The target is a bacterial Tox-HNH-HHH domain-containing protein, possibly just one domain of it: MGNRFYDKEYKGRDIEFKSDNFSNGPRSKESLDRMNRQIDKDALGKEAGTANPHWHFEHDPTKADEMKPILDKLKENNIPWTWGKDAPSF

The starting binder is a 118-residue nanobody: QVQLQESGGGLVQAGGSLRLSCAASGSIGINDLMGWYRQAPGKEREFVAAITYTALTEYADSVKGRFTISRDNAKNTVYLQMNSLKPEDTAVYYCAVSVPSEGGRKYWGQGTQVTVSS

Here is the predicted structure of the unmutated complex.
């Protein structure tokens, strides 16, 4: 499985599901680089008017120090994120 | 706080090419998007292309394969190479910088006219 699920259009949202288990040690540089590129692609989709992204993590990403730059980038790009075992409710 | 200056517009025959440039003054952050929009008479301004700091790009369907956006980060300058131009490409082309940290606020240039004659 890659770092990306198919977009799920529900009430105008494109949900990116992330299954990473942060208790399994630090995310690799390759994994973090993929997340950065995905955020860039989401930002371009917002600019083009073709995407309304939301990131949903299965596991709490604030428990992994290496995820802080990813979460900061999501916030700076106005891409909301949530976490939980269940899909987000809108 | 970002100022944009477009150049490179003009009159060209169908099938021809033009290269637009847009220089930004002020601070451009690594998450800021640079791009191009256009507005033809009597129509709404429409997205043409955008590019990230790391050169990831997005294009409107109507220009894919004919237009190429590029960026020189050292000069804070974005370019639009327009090939195989059609009369339908006639518009005022606007450079834009989108700033996510300001809620997606866009800064706009004054625009440059591109006219494609048949």
């Amino acid at each position: 499985m890659g770092n990306r699920f198919y977009d799920k259009e529900y009430k105008g949202r494109d949900i990116e599901f992330k299954s990473d288990n942060f208790s399994n040690g630090p995310r690799s540089k390759e994994s973090l680089d993929r997340m950065n590129r995905q955020i860039d692609k989401d930002a371009l989709g917002k600019e083009a008017g073709t995407a309304n992204p939301h990131w949903h993590f299965e596991h709490d990403p604030t428990k992994a120090d290496e995820m802080k730059p990813i979460l900061d980038k999501l916030k700076e790009n106005n891409i909301p994120w949530t976490w939980g075992k269940d899909a987000p409710s809108f | 706080q970002v100022q944009l200056q477009e150049s490179g517009g003009g009159l060209v025959q169908a099938g021809g090419s033009l290269r637009l440039s847009c220089a930004a003054s002020g601070s451009i952050g690594i998450n800021d998007l640079m791009g191009w929009y256009r507005q033809a008479p009597g129509k709404e301004r429409e997205f043409v292309a955008a590019i990230t700091y790391t050169a990831l790009t997005e294009y409107a369907d109507s220009v894919k394969g004919r237009f190429t956006i590029s960026r020189d980060n050292a000069k804070n300058t974005v370019y639009l190479q327009m090939n195989s131009l059609k009369p339908e490409d006639t518009a005022v082309y606007y450079c834009a910088v989108s700033v996510p940290s300001e809620g997606g606020r866009k800064y706009w240039g004054q625009g440059t006219q591109v006219t494609v004659s048949s």

The site is mostly helical. One stretch of the target presents N36, R37, D40, K41, A43, L44, E47 and A48, mixing charged and nonpolar side chains. Another contributes K73, E76 and N77, and T50 lies in a loop. Numbering runs sequentially along each chain, without an antibody scheme.

All structures and binding effects here are computer predictions, with no laboratory measurement behind them. Each candidate is built from and compared with the template, the best design so far.

## Candidate 1: N31Y and L33V

In the binder's CDR1, N31 hydrogen-bonds to target E76, and L33 rests against target A43, L44 and E47. With tyrosine and valine in their places, predicted affinity decreases. The binder cannot be placed reliably, so any explanation is tentative, but valine may be too short to cover leucine's patch.

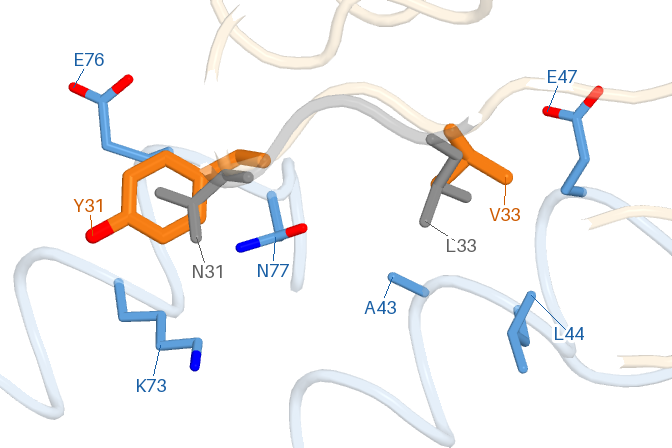
N31Y and L33V near target A43, L44, E47 and E76, with old side chains gray, new ones orange and target residues blue. These views use one predicted model apiece and draw its polar contacts as dashes; the text goes by what most predictions agree on, which may be fewer bonds.

## Candidate 2: S101K and K106N

Both changes fall in CDR3, where S101 touches target E76 and K106 forms a salt bridge with target E47. The pair is predicted to be damaging, and the binding geometry becomes uncertain. Asparagine cannot supply lysine's positive charge, which is one plausible cost.

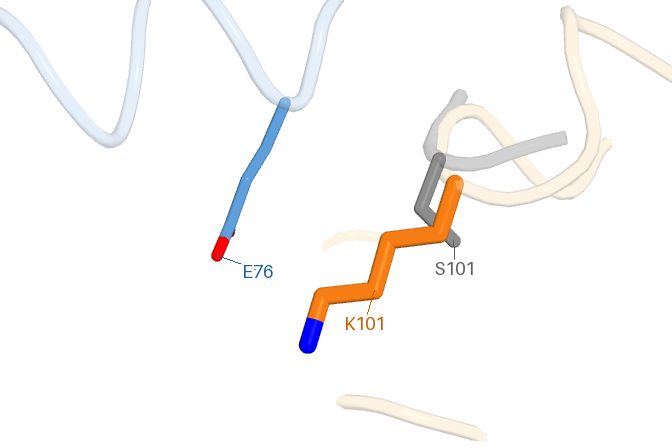
S101K beside target E76.

## Candidate 3: T57M and S101A

T57, in CDR2, only grazes target K41 and L44, while S101 lies against target E76. These changes are predicted to be tolerated, with about the same affinity, and the template stays. Alanine keeps the E76 contact and methionine just brushes L44, though framework Y37 loses its hydrogen bond to the target's E47 backbone. The serine hydroxyl seems dispensable.

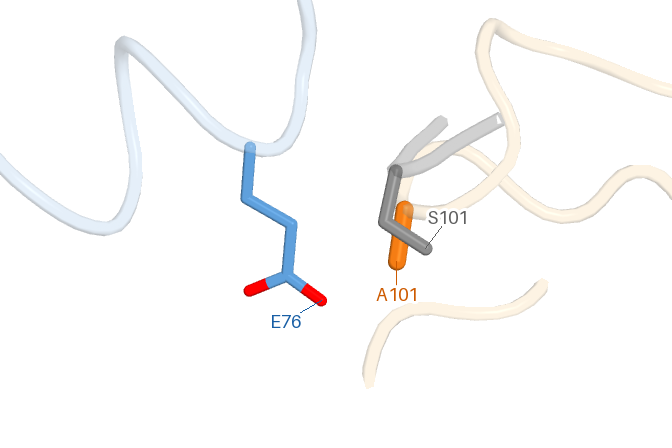
S101A beside target E76.

## Candidate 4: L33Q and I51F

Binder L33 covers target A43, L44 and E47, whereas I51 in CDR2 hardly reaches L44. Predicted affinity is lower, with no dependable arrangement of the complex. Polar glutamine may suit the largely nonpolar patch poorly, or phenylalanine may crowd the binder itself.

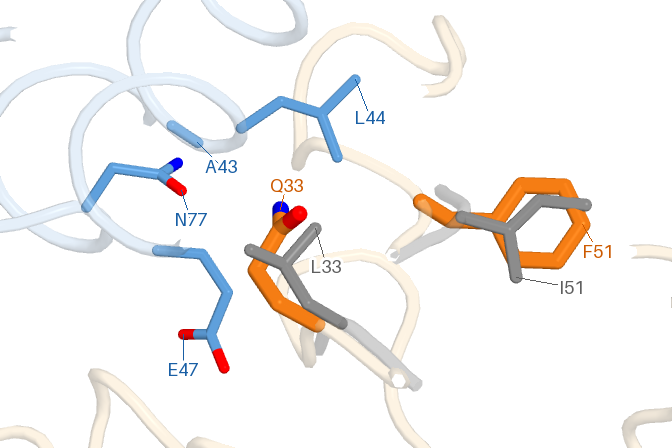
L33Q and I51F, overlaid on the template's pose, near target A43, L44 and E47.

## Candidate 5: L33H and S101H

Histidine replaces both L33, over target A43, L44 and E47, and S101, next to target E76. This candidate is expected to be a weaker binder, and its placement is unresolved. Each replacement of L33 so far accompanies a decline, suggesting that leucine fits well, although none is tested alone.

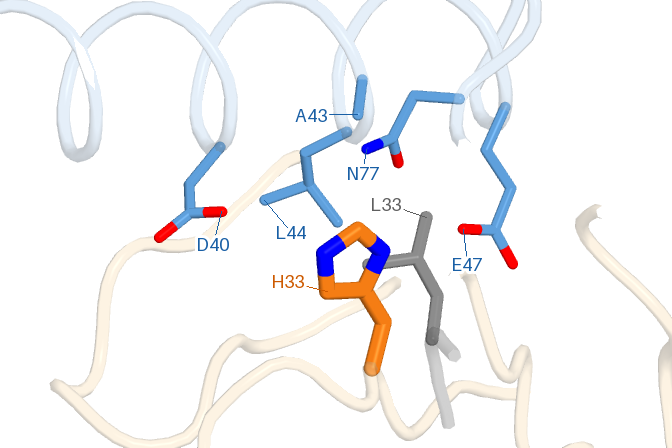
L33H near target A43, L44 and E47.

## Candidate 6: T52S and S98R

In CDR2, T52 leans on target L44; in CDR3, S98 hydrogen-bonds to target E47. Predicted affinity increases sharply, and this becomes the template.

R98 forms a salt bridge with E47, and S52 meets target D40. Elsewhere, binder N31 trades its hydrogen bond to target E76 for contact with K73, and binder L56 reaches target R37. A second positive charge at E47, alongside binder K106, is the likeliest benefit, though the two changes arrive together.

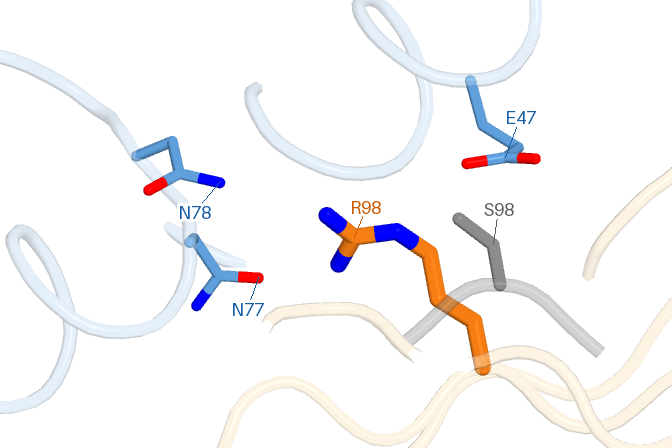
S98R with target E47, N77 and N78.

## Candidate 7: L56H and E58R

In the new template's CDR2, L56 contacts target R37 and K41, and E58 contacts target L44 and A48. Predicted affinity is much lower, and no trustworthy complex emerges. Arginine brings positive charge near the target's K41, so repulsion is a reasonable guess, and histidine may also fit poorly.

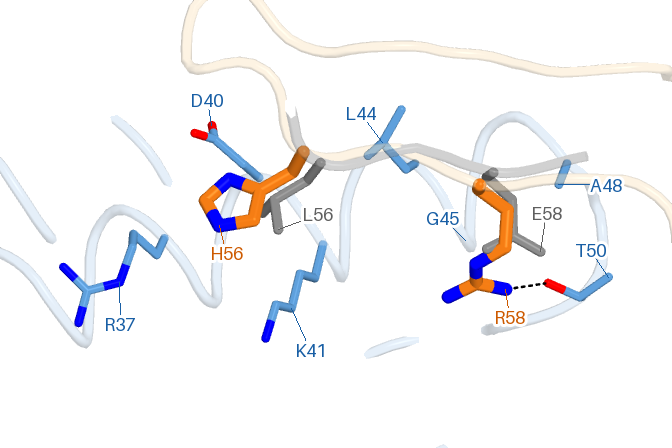
L56H and E58R near target R37, K41, L44 and A48.

## Candidate 8: I51L and T57H

Binder I51 and T57 both sit at the fringe of target L44. Predicted affinity decreases. The replacements stay just as peripheral, while binder E58 gains a hydrogen bond to target T50, and binder R98 gains packing against target E47 as Y37 loses it. These contacts do not explain the decline.

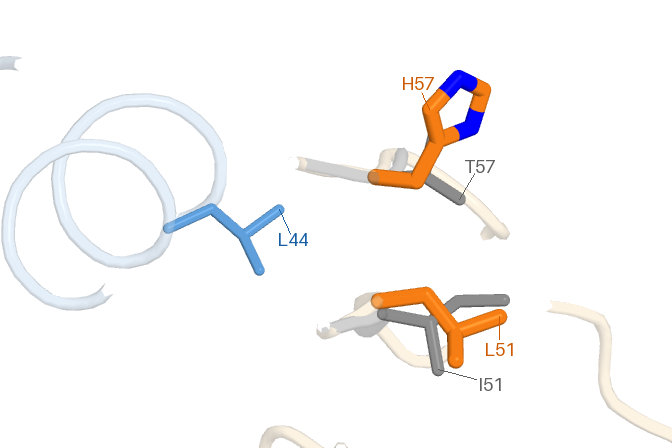
I51L and T57H near target L44.

## Candidate 9: T57N and P100D

T57 makes only glancing contact with target L44, while P100 in CDR3 nestles against target E76 and N77. The combination is predicted to be severely damaging and leaves the binding mode in doubt. Aspartate would put a negative charge beside E76 and remove proline's restraint on the loop, either of which could hurt.

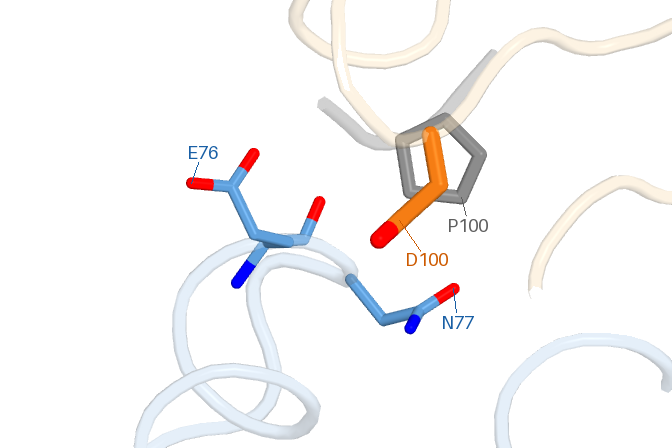
P100D near target E76 and N77.

## Candidate 10: S52G and L56A

Two CDR2 side chains shrink: S52, which touches target D40, and L56, which touches target R37 and K41. Predicted affinity is lower. G52 only skims the target, and A56 contacts D40 and K41 but misses R37. Binder T54 picks up R37 and a hydrogen bond to D40, apparently too little to repay the lost packing.

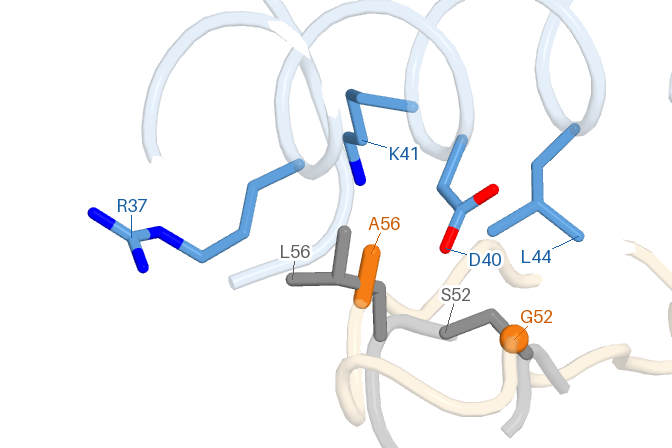
S52G and L56A facing target R37, D40, K41 and L44.

## Candidate 11: T54L and L56V

T54, also in CDR2, scarcely meets target R37 and D40, while L56 lies against R37 and K41. The pair is predicted to be advantageous and is carried forward as the template.

L54 reaches target N36 and R37, V56 sits among R37, D40, K41 and L44, and binder S52 gains a hydrogen bond to D40. Charged side chains have hydrocarbon stems, and this pair probably fits them more closely.

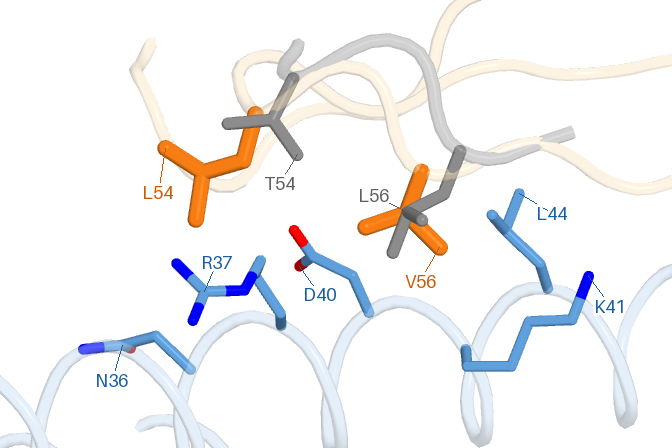
T54L and L56V against target N36, R37, D40, K41 and L44.

## Candidate 12: S52T and E58N

S52 now hydrogen-bonds to target D40, and E58 forms a salt bridge with target K41 while touching L44. The candidate is expected to be a far weaker binder, with no settled position on the target. Losing the charge that pairs with K41 seems a likelier cause than adding threonine's methyl group.

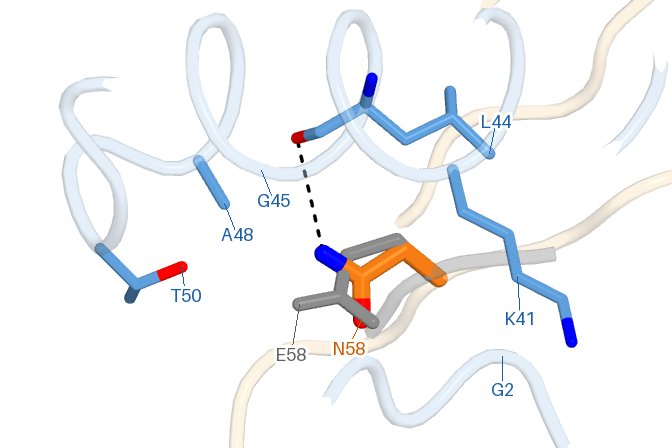
E58N near target K41, L44 and A48.

## Candidate 13: S52E and R98D

S52 bonds to target D40, while R98 pairs with target E47 and hydrogen-bonds to N77. Predicted affinity decreases steeply, and the modelled complex is unreliable. Each change points an acid at an acid, so both could introduce repulsion.

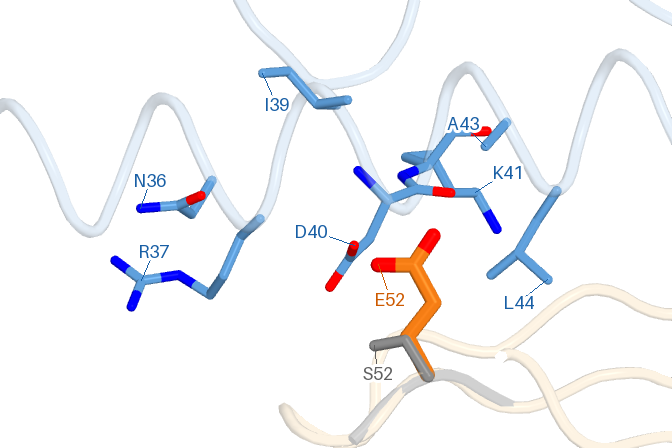
S52E, overlaid on the template's pose, near target D40 and L44.

## Candidate 14: A50V and S101E

Binder A50, in CDR2, and S101 have only faint contact with target L44 and E76, respectively. Predicted affinity is far lower, without a convincing docking. Glutamate may repel E76, or valine may lack room; even marginal positions can constrain a design.

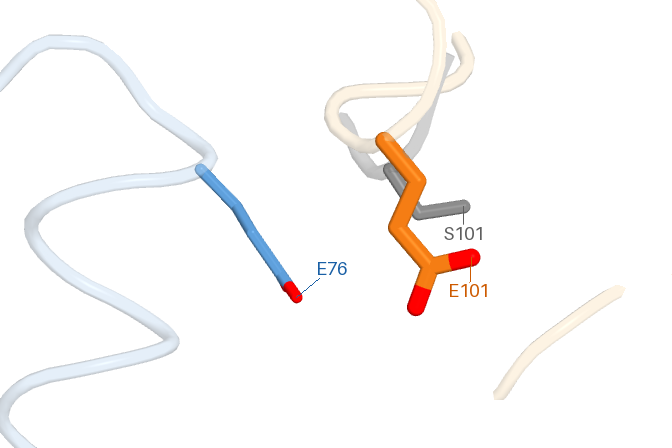
S101E near target E76.

## Candidate 15: P100R and S101R

Arginine replaces P100, which contacts target E76 and N77, and S101, at the edge of E76. This is expected to be a weaker binder. R100 keeps proline's contacts but forms no salt bridge, and R101 finds no lasting partner. Binder N31 regains its hydrogen bond to E76, but R98 loses its bond to N77. Loop shape may matter more here than opposite charge.

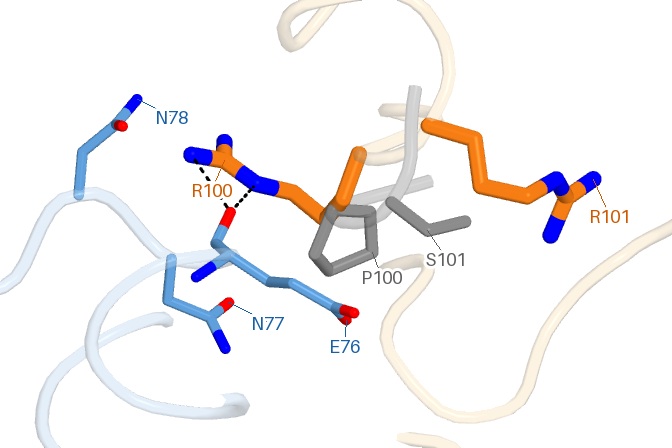
P100R and S101R near target E76, N77 and N78.

## Candidate 16: L54E and K106E

L54 rests on target N36 and R37, and K106 pairs with target E47. Two glutamates here are predicted to be highly damaging. E54 retains only the R37 contact, with no salt bridge, and E106 sits close to the like-charged E47. Turning attraction into repulsion probably accounts for much of the loss.

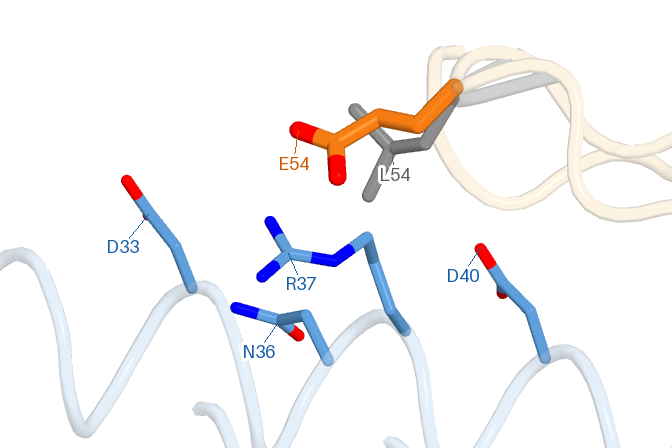
L54E near target N36, R37 and D40.

## Candidate 17: S52T and Y53G

S52 hydrogen-bonds to target D40, while its CDR2 neighbor Y53 has no consistent target contact. Predicted affinity is higher, making this the template.

T52 keeps the D40 bond and adds contact with target L44, while G53 stays clear of the target. Binder R98 packs against target E47 but releases N77, and L54 leaves target R37. Threonine's methyl may improve the fit, or glycine may ease the loop's turn. That threonine is accepted here strengthens the suspicion about E58N in candidate 12.

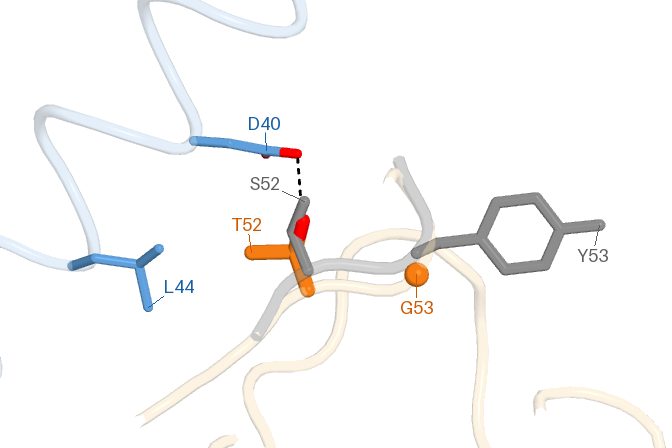
S52T and Y53G near target D40 and L44.

## Candidate 18: L33I and V56L

L33 covers target A43 and L44, and V56 sits among target R37, D40, K41 and L44. Although both changes are conservative, predicted affinity decreases greatly and the pose becomes uncertain. Earlier templates accommodate L56, so isoleucine's different branching at 33 is suspect, though leucine may no longer fit the altered CDR2.

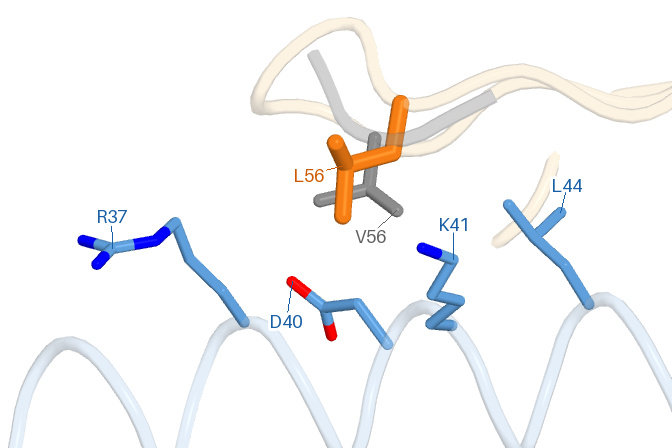
V56L near target R37, D40, K41 and L44.

## What the target wants

The best design overall is candidate 17, with a confidently modelled interface and much higher predicted affinity than the start. It carries Y53G, T54L, L56V and S98R, with position 52 back at threonine: QVQLQESGGGLVQAGGSLRLSCAASGSIGINDLMGWYRQAPGKEREFVAAITGLAVTEYADSVKGRFTISRDNAKNTVYLQMNSLKPEDTAVYYCAVRVPSEGGRKYWGQGTQVTVSS

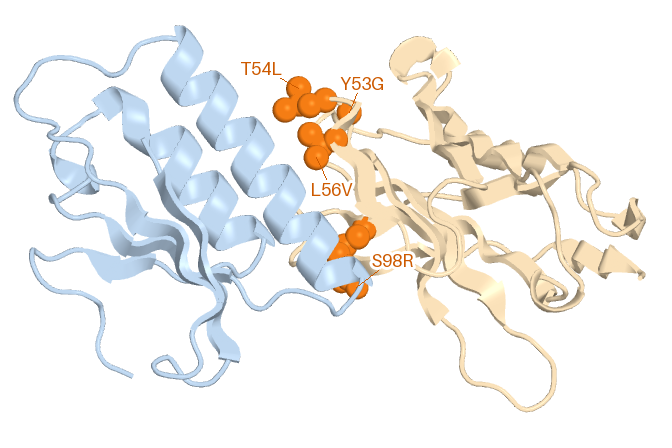
The final complex, with the target pale blue, the binder pale orange and side chains that differ from the start as orange spheres.

The predictions favor surrounding target E47 with positive charge from binder R98 and K106, supported by hydrogen bonds from framework Y37 and packing from F47. They favor leucine at binder 33 over target A43 and L44, and glutamate at 58 opposite target K41.

Elsewhere in CDR2, the preferred combination is a small hydroxyl side chain at 52 for target D40, glycine at 53, and nonpolar L54 and V56 along the helix. At the other end of the site, the best design keeps binder N31 bonded to target K73, P100 against target E76 and N77, and a small residue at 101.

The predictions disfavor acids facing target D40, E47 or E76, positive charge near target K41, large residues at binder 101, and even similar substitutes for L33. Because every candidate carries two changes, these preferences remain inferences from pairs.